An arginine sits on a strand of the heavy-metal-associated domain-containing protein from Fodinibius, in a site it shares with valines and acidic side chains. That mix of charge and grease is the target surface for an antibody Fv, which changes here by one or two swaps at a time. All structures and outcomes come from a prediction model rather than measurement, and real binding may differ.

Target: MQQSMKEKNIISENLKVLVFSSDINTRIKANRTKKELMALDGVYRADVDLDDPDKVLRIECHPQYEAALIEEKMTKLGFRSDRLI

Starting antibody: VH: QVQLQQSGPGLVKPSQTLSLTCGISGDSISNYGSYWNWLRQSPSRGLEWLGRTYKLSSGGNDYAVSMKSRITINPDTSRNQFSLQLNSVTPEDTAVYYCARFGLIGGDLTNQGFDVWGRGTLVTVSS VL: QSVLTQPPSASGTPGQRVTISCSGSSSNFGRSAVNWYQQVPGKPPKLLIYYNNKRPSGVSDRFSGSKSGTSASLAISGLQSEDEADYYCEAVVVRPFSLVFGGGTKLTVL

This is the structural model for those sequences.
């Protein structure tokens, strides 16, 4: 298999799941939000469930990551978010 | 309280598709905090994670790198179940197959582990 | 080869304390959390320890876990005949995402 520079170091880390309701209501907004959140150090995955009436944002992150940091970033991006889990 | 009930054939011919189903009671496949997994166990490879599905609008899946070309895991929300399809099987795919929840354990921190397992299904791949 | 290395076997007599090791082959293992599973022959695995040293409800305090650097350890105190089983360590790997198991340790109670 071809190995990129980003794949040379396998990192074994704990996972934390954070779940929020949001007002992200289009695919363009969801894709932008995913890109911006995944640029944060310690966020491994970010996805928006556009079919859910609450437009659920689901984050996989480092266990020490604070939900408030996600909410602050969401506010800077212009979205509402409220923690569900 | 949460239980997983496996079903599917125990004998599959080489080059065919292995298909198994896992029914969920006491929890929902749509629970955003839970991951729904397939694993297998054989004497030669031990316990091996194959892949998972989890709640997303377009379906969330992760597959083991070694399995990506042959595996599909599908949720069925109306039946509260999820399935495994493994294409182009060989005798090396003979194993006991398990479904398992990798779920939330404990309080505020999202600590996770395989906390609920199906009973296992022996699948033999043989002519 | 498994990312997580366990001894293939361990043994002890009733009442003794036994430890089972699990080591990673890379320096990044030091940042991982380890789960432990017990498997009695003919049954599926059962979660025994999560997040290095935590016990789920219903698991005896005779079982304890620890992790230091690239090595994790499961300890069983007051060994009983019912503890005869296979024991597996497990960790999450990211990039790419994977769940990896050790090769397992068969514990014999003498």
């Amino acid at each position: 298999m071809q190995q990129s520079m980003k794949e040379k170091n396998i990192i074994s880390e704990n996972l934390k799941v954070l779940v929020f309701s949001s007002d992200i209501n289009t695919r363009i907004k969801a894709n932008r939000t995913k890109k911006e959140l995944m640029a944060l150090d310690g966020v491994y995955r970010a996805d928006v469930d556009l079919d859910d009436p609450d437009k659920v944002l689901r984050i996989e992150c480092h266990p020490q990551y604070e939900a408030a940091l996600i909410e602050e970033k969401m506010t800077k991006l212009g979205f509402r978010s409220d923690r569900l889990i | 309280q949460v239980q997983l009930q496996q079903s599917g054939p125990g004998l599959v011919k080489p080059s065919q598709t292995l298909s198994l189903t896992c029914g969920i009671s006491g929890d929902s496949i749509s629970n955003y905090g839970s991951y729904w997994n397939w694993l297998r166990q054989s004497p030669s490879r031990g316990l091996e994670w194959l892949g998972r599905t989890y709640k997303l609008s377009s379906g969330g899946n992760d597959y083991a790198v070694s399995m990506k070309s042959r595996i599909t895991i599908n949720p069925d929300t109306s039946r509260n179940q999820f399935s495994l399809q493994l294409n182009s099987v060989t005798p090396e795919d003979t194993a006991v197959y398990y479904c398992a929840r990798f779920g939330l354990i404990g309080g505020d921190l999202t600590n996770q582990g395989f906390d609920v397992w199906g009973r296992g299904t022996l699948v033999t791949v043989s002519s | 080869q498994s990312v997580l290395t366990q001894p293939p076997s361990a043994s002890g007599t009733p009442g003794q304390r036994v430890t089972i090791s699990c080591s990673g082959s890379s320096s990044n293992f030091g940042r991982s959390a380890v789960n432990w599973y017990q498997q009695v022959p003919g049954k599926p695995p059962k979660l025994l320890i999560y997040y290095n040293n935590k016990r789920p409800s219903g698991v005896s305090d005779r079982f304890s876990g620890s992790k230091s650097g690239t090595s994790a350890s499961l300890a069983i105190s007051g060994l009983q005949s019912e503890d005869e089983a296979d024991y597996y360590c497990e960790a999450v790997v990211v990039r790419p995402f994977s769940l990896v198991f050790g090769g397992g340790t068969k514990l014999t109670v003498l």

Numbering runs sequentially along each chain, without an antibody numbering scheme. At the start, the heavy chain covers that arginine, target R58, and the strands around it, while the light chain follows the target's loop from I10 to L15. Each design is built on the best one so far, called the template, and compared with it.

## Design 1: heavy-chain Y35E, light-chain V93Y

Heavy-chain Y35, in CDR-H1, rests against target V17 and hydrogen bonds to R58 and E60. Light-chain V93, in CDR-L3, touches target I10. Swapping them for glutamate and tyrosine is predicted to be roughly neutral for binding, and the template stays. The model cannot place this variant reliably, so contacts offer no explanation.

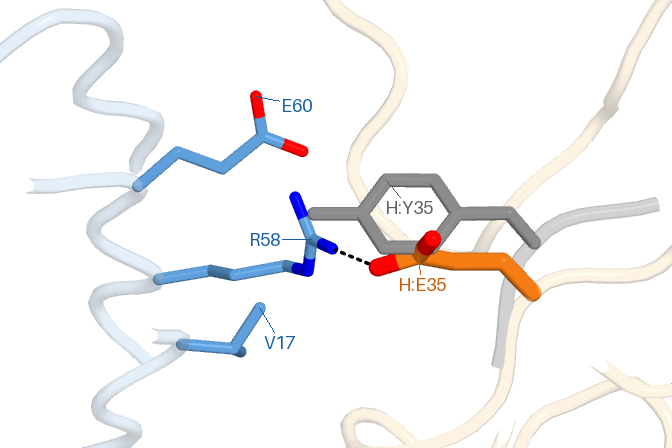
Heavy-chain Y35E, with the old side chain in gray, the new one in orange, and target V17, R58 and E60 in blue. These views use one predicted model apiece and draw its polar contacts as dashes; the text goes by what most predictions agree on, which may be fewer bonds.

## Design 2: light-chain F97P

Proline replaces a CDR-L3 phenylalanine that leans on target L15. Predicted binding improves, and F97P joins the template.

The proline only grazes target R45. Elsewhere, light-chain R31 settles against target E13, and heavy-chain R52 loses its salt bridge to target E60. Since proline restricts the backbone, the benefit may come from loop shape.

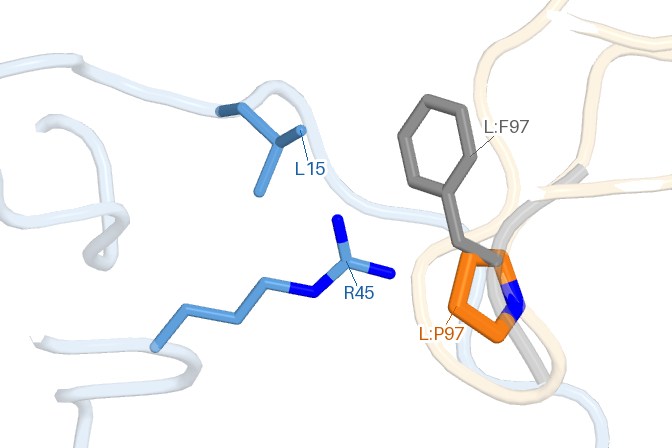
Light-chain F97P with target L15 and R45.

## Design 3: light-chain N28R and F29V

In CDR-L1, N28 brushes target I10, I11 and S12, while F29 has no lasting contact. The model says that arginine and valine in their places weaken the interface.

Neither new residue holds on to the target. The phenylalanine may support the loop from within, but the two effects cannot be separated.

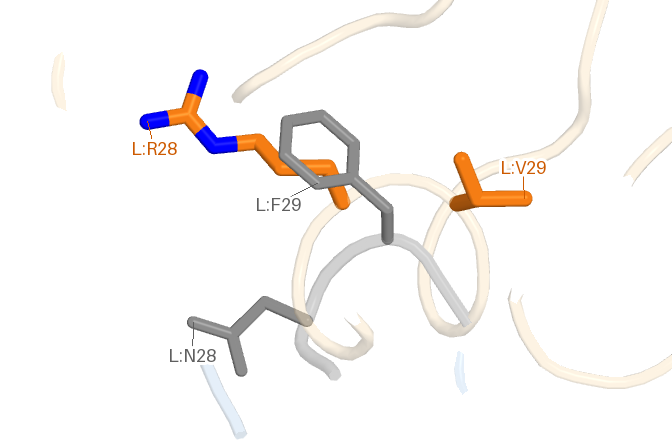
Light-chain N28R and F29V, with the old binder laid onto the new pose and no target residue close enough to draw.

## Design 4: light-chain S32F

This CDR-L1 serine hydrogen bonds to target S12, including a bond between their backbones. Evaluated in the model, the swap to phenylalanine hurts binding.

The ring lies against target S12 and E13, but the hydrogen bonds are gone. A small polar residue probably suits this close approach better.

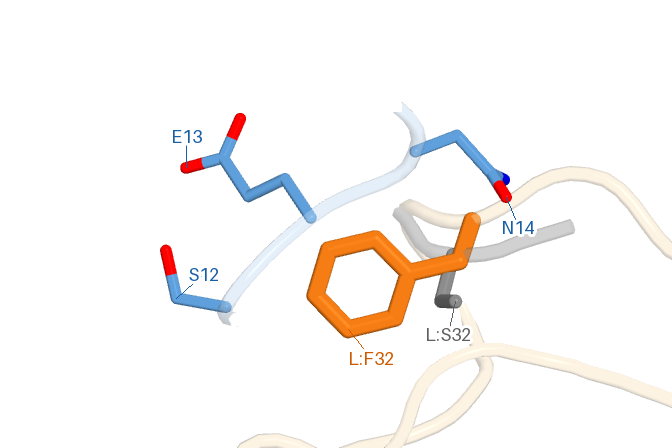
Light-chain S32F beside target S12, E13 and N14.

## Design 5: light-chain A33P and P97K

A33 in CDR-L1 sits against target N14, and P97 in CDR-L3 skims target R45. Relative to the template, proline at 33 with lysine at 97 is expected to be very detrimental to binding.

No dependable pose emerges. One loop gains a backbone constraint as another loses one, and either change could be responsible.

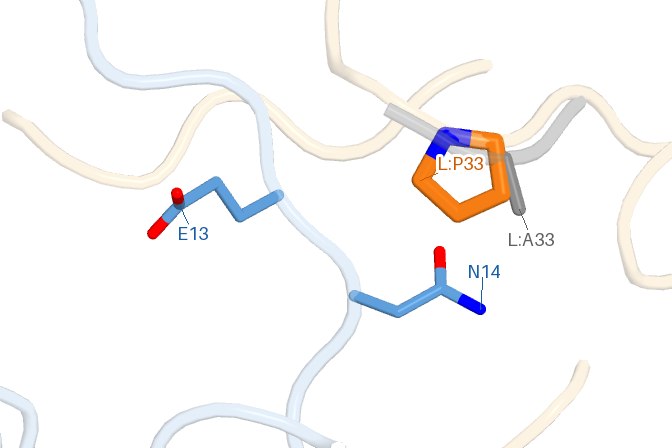
Light-chain A33P, laid onto the earlier design's pose, with target E13 and N14.

## Design 6: heavy-chain Y35L and L56K

Y35 now contacts target L15 and V17 and hydrogen bonds to R58 and E60. L56, in CDR-H2, lies across target D47, D49 and R58. With leucine at 35 and lysine at 56, predicted binding is severely impaired.

The pose is too uncertain to interpret. Blaming the lost tyrosine is tempting, but design 1 also removes it and comes out about even.

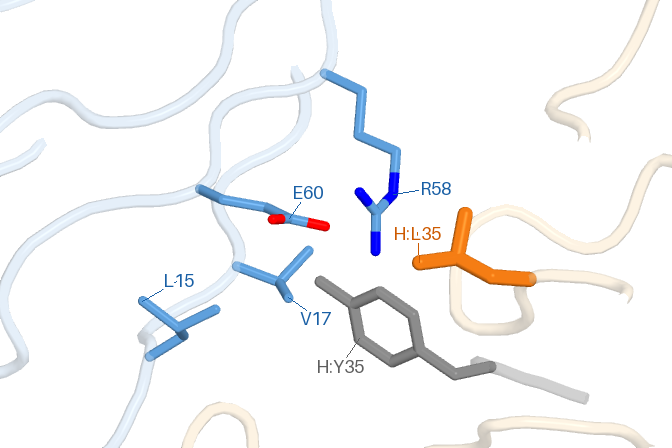
Heavy-chain Y35L with target L15, V17, R58 and E60.

## Design 7: heavy-chain Y54F and N111F

Y54, in CDR-H2, rests on target R45 and R58 and hydrogen bonds to R45. N111, in CDR-H3, has no stable partner on the target. The model says that making both phenylalanine strengthens the interface, and both swaps carry forward.

F54 keeps its contact with the two arginines without the hydrogen bond, and F111 reaches target P63. Heavy-chain L56 picks up target V48, while light-chain R31 and V94 let go of target E13 and L15, respectively. Added nonpolar contact may explain the gain, though neither swap can claim it alone.

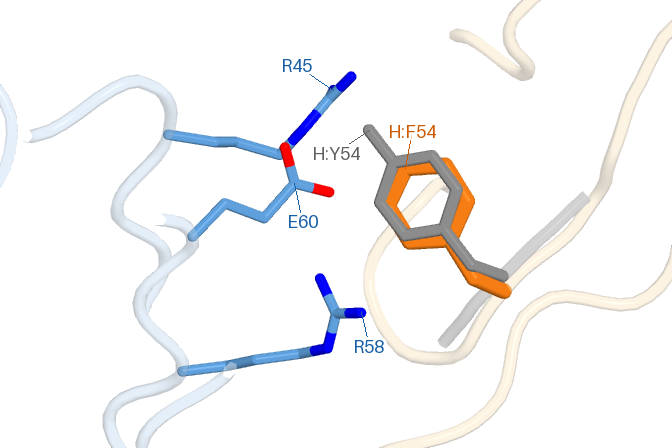
Heavy-chain Y54F with target R45, R58 and E60.

## Design 8: light-chain R95L

Leucine replaces a CDR-L3 arginine that lightly touches target N9 and I10. In the prediction, this neither helps nor hurts binding appreciably, so the template keeps arginine.

L95 nestles against target I11 and forms a backbone hydrogen bond with it. Light-chain N28 and F29 gain backbone hydrogen bonds to target S12, and heavy-chain L109 meets target I85. Why these extra contacts bring no gain is unclear.

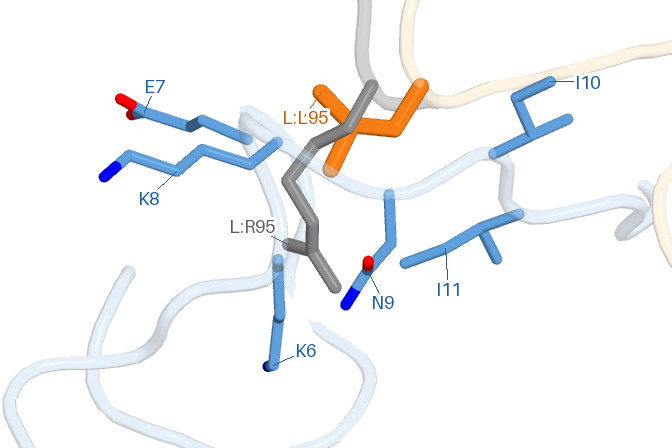
Light-chain R95L along the target stretch from K6 to I11.

## Design 9: heavy-chain G33F

This CDR-H1 glycine only just reaches target V17. The swap to phenylalanine is predicted to be highly beneficial for binding, and it enters the template.

The new ring covers target V17, V19 and I85, although heavy-chain F54 loses touch with target R58. The likely reason for the gain is that phenylalanine buries a hydrophobic patch that glycine, lacking a side chain, leaves open.

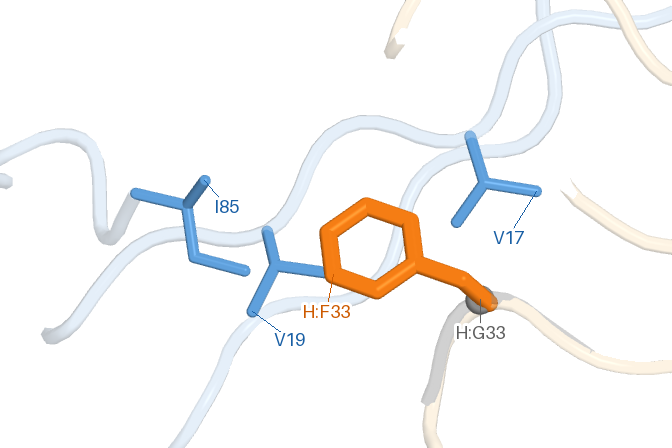
Heavy-chain G33F with target V17, V19 and I85.

## Design 10: heavy-chain F111W

In the current template, F111 no longer makes consistent contact with the target. With tryptophan there, modelled binding is impaired.

The larger ring grazes target N14. Light-chain S32 gains a hydrogen bond to the backbone of target S12, but light-chain V92 loses target L15. The added bulk may disturb the neighbouring light-chain fit.

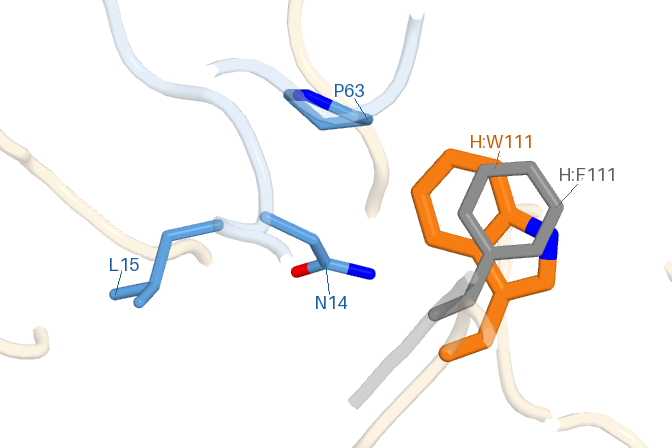
Heavy-chain F111W near target N14, L15 and P63.

## Design 11: heavy-chain T110V

T110, in CDR-H3, makes glancing contact with target L15, K16 and P63. Valine keeps its branched shape but trades a hydroxyl for a methyl. According to the model, this weakens the interface.

V110 has no persistent target contact, and light-chain V92 again parts from target L15. The hydroxyl may help position the loop, though the contacts do not show how.

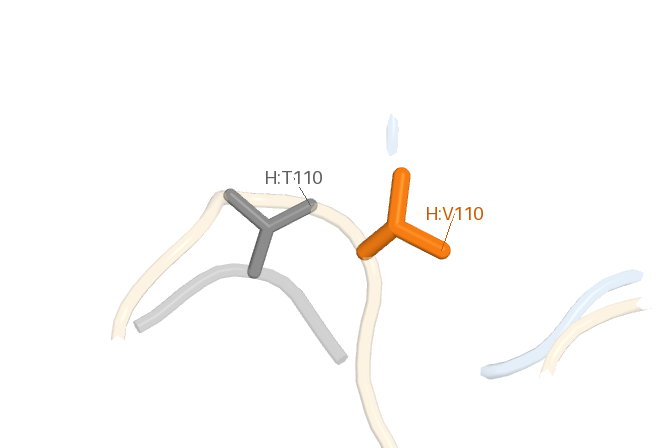
Heavy-chain T110V, with the old binder laid onto the new pose and no target residue near enough to show.

## Design 12: heavy-chain Y32R, light-chain R31Y

Heavy-chain Y32, in CDR-H1, fits against target V19, V56 and R58, hydrogen bonds to D49 and D52, and makes a backbone hydrogen bond to R58. Light-chain R31, in CDR-L1, skims target S12 and E13. When modelled, exchanging their residue types hurts binding badly.

The complex has no trustworthy pose. An arginine beside target R58 could be repelled, but the light-chain swap may also contribute.

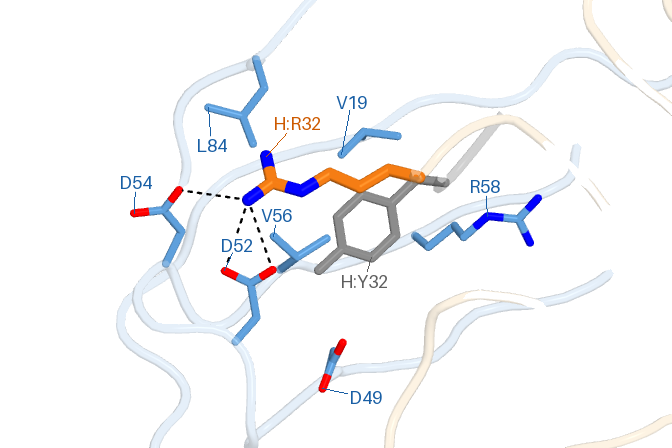
Heavy-chain Y32R among target residues including V19, D49, D52, V56 and R58.

## Design 13: heavy-chain Y32W

The same tyrosine, with its valine contacts and bonds to two aspartates, now becomes tryptophan as a single swap. This is expected to be strongly detrimental to binding.

W32 still touches target V19 and V56 and keeps the backbone bond to R58, and heavy-chain F54 regains target R58. However, W32 presses against target D49 and D52 without hydrogen bonding to them. Covering carboxylates without giving them a partner is costly, which suggests that the tyrosine hydroxyl matters.

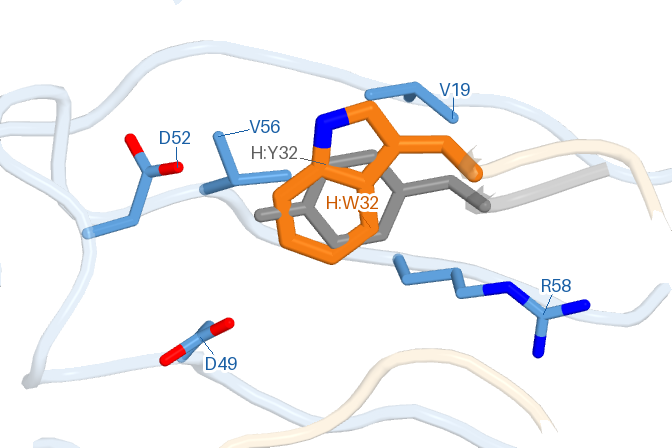
Heavy-chain Y32W with target V19, D49, D52, V56 and R58.

## Design 14: heavy-chain F33G, light-chain V93E

Heavy-chain F33, spanning target V17, V19 and I85, returns to glycine, while light-chain V93, against target I10, becomes glutamate. Computed binding under these swaps is greatly impaired.

Glycine scarcely reaches V17, and glutamate leaves I10. Heavy-chain L56 and light-chain V92 lose target V48 and L15, respectively, though light-chain A33 gains target N14. Uncovering the hydrophobic patch probably costs much, given design 9, and the glutamate may add to the loss.

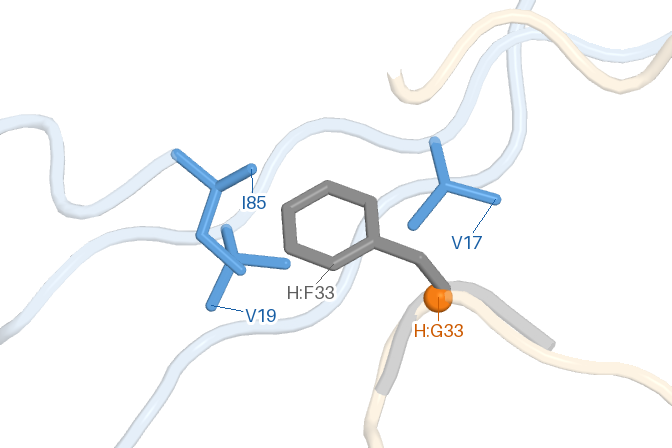
Heavy-chain F33G with target V17, V19 and I85.

## Design 15: light-chain A33N and V92W

A33 now touches target E13, and V92, in CDR-L3, rests on target L15. The model says that enlarging them to asparagine and tryptophan weakens the interface.

N33 forms hydrogen bonds with target N14, while W92 lies against target E13 instead of L15. The new bonds may fail to repay the lost hydrophobic contact, but neither swap is tested alone.

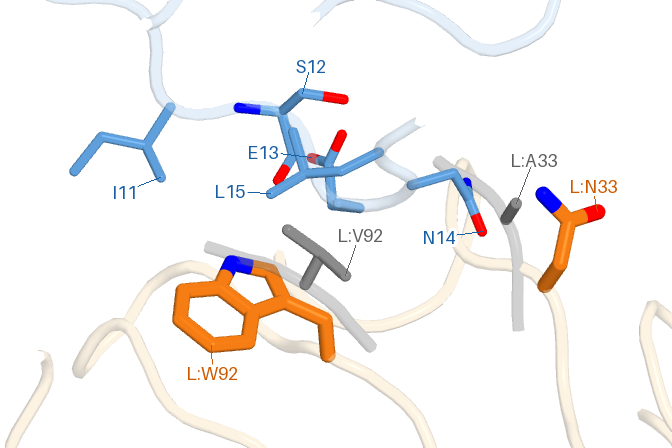
Light-chain V92W and A33N along target residues I11 to L15.

## What this target wants

The best overall is design 9, which carries light-chain F97P and heavy-chain G33F, Y54F and N111F. It is predicted to bind far better than the starting antibody, and its interface is modelled with confidence.

Final antibody: VH: QVQLQQSGPGLVKPSQTLSLTCGISGDSISNYFSYWNWLRQSPSRGLEWLGRTFKLSSGGNDYAVSMKSRITINPDTSRNQFSLQLNSVTPEDTAVYYCARFGLIGGDLTFQGFDVWGRGTLVTVSS VL: QSVLTQPPSASGTPGQRVTISCSGSSSNFGRSAVNWYQQVPGKPPKLLIYYNNKRPSGVSDRFSGSKSGTSASLAISGLQSEDEADYYCEAVVVRPPSLVFGGGTKLTVL

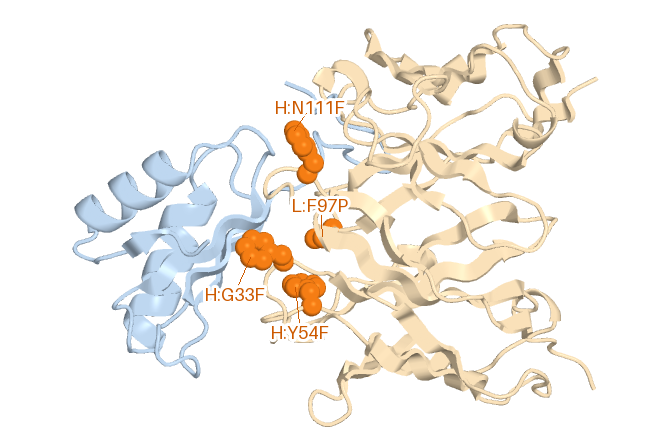
The final complex, with the target in pale blue, the binder in pale orange and side chains that differ from the start as orange spheres.

The predictions favor an aromatic CDR-H1. The clearest preferences are phenylalanine at heavy-chain 33, covering target V17, V19 and I85, and tyrosine at heavy-chain 32, bonding to target D49 and D52. Heavy-chain Y35 bonds to target R58 and E60, though its importance is less certain. Nearby, heavy-chain F54 and L56 supply nonpolar contact, while heavy-chain K55 and D62 form salt bridges with target D49 and R45.

On the light chain, the predictions favor compact residues: serine at 32, proline at 97 and, on evidence from paired swaps only, valines at 92 and 93 against target L15 and I10. They discourage extra bulk at heavy-chain 32 and 111 or light-chain 32, and removing the hydroxyl from heavy-chain T110. Overall, they reward covering the target's hydrophobic patch while keeping hydrogen bond partners for the aspartates beside it.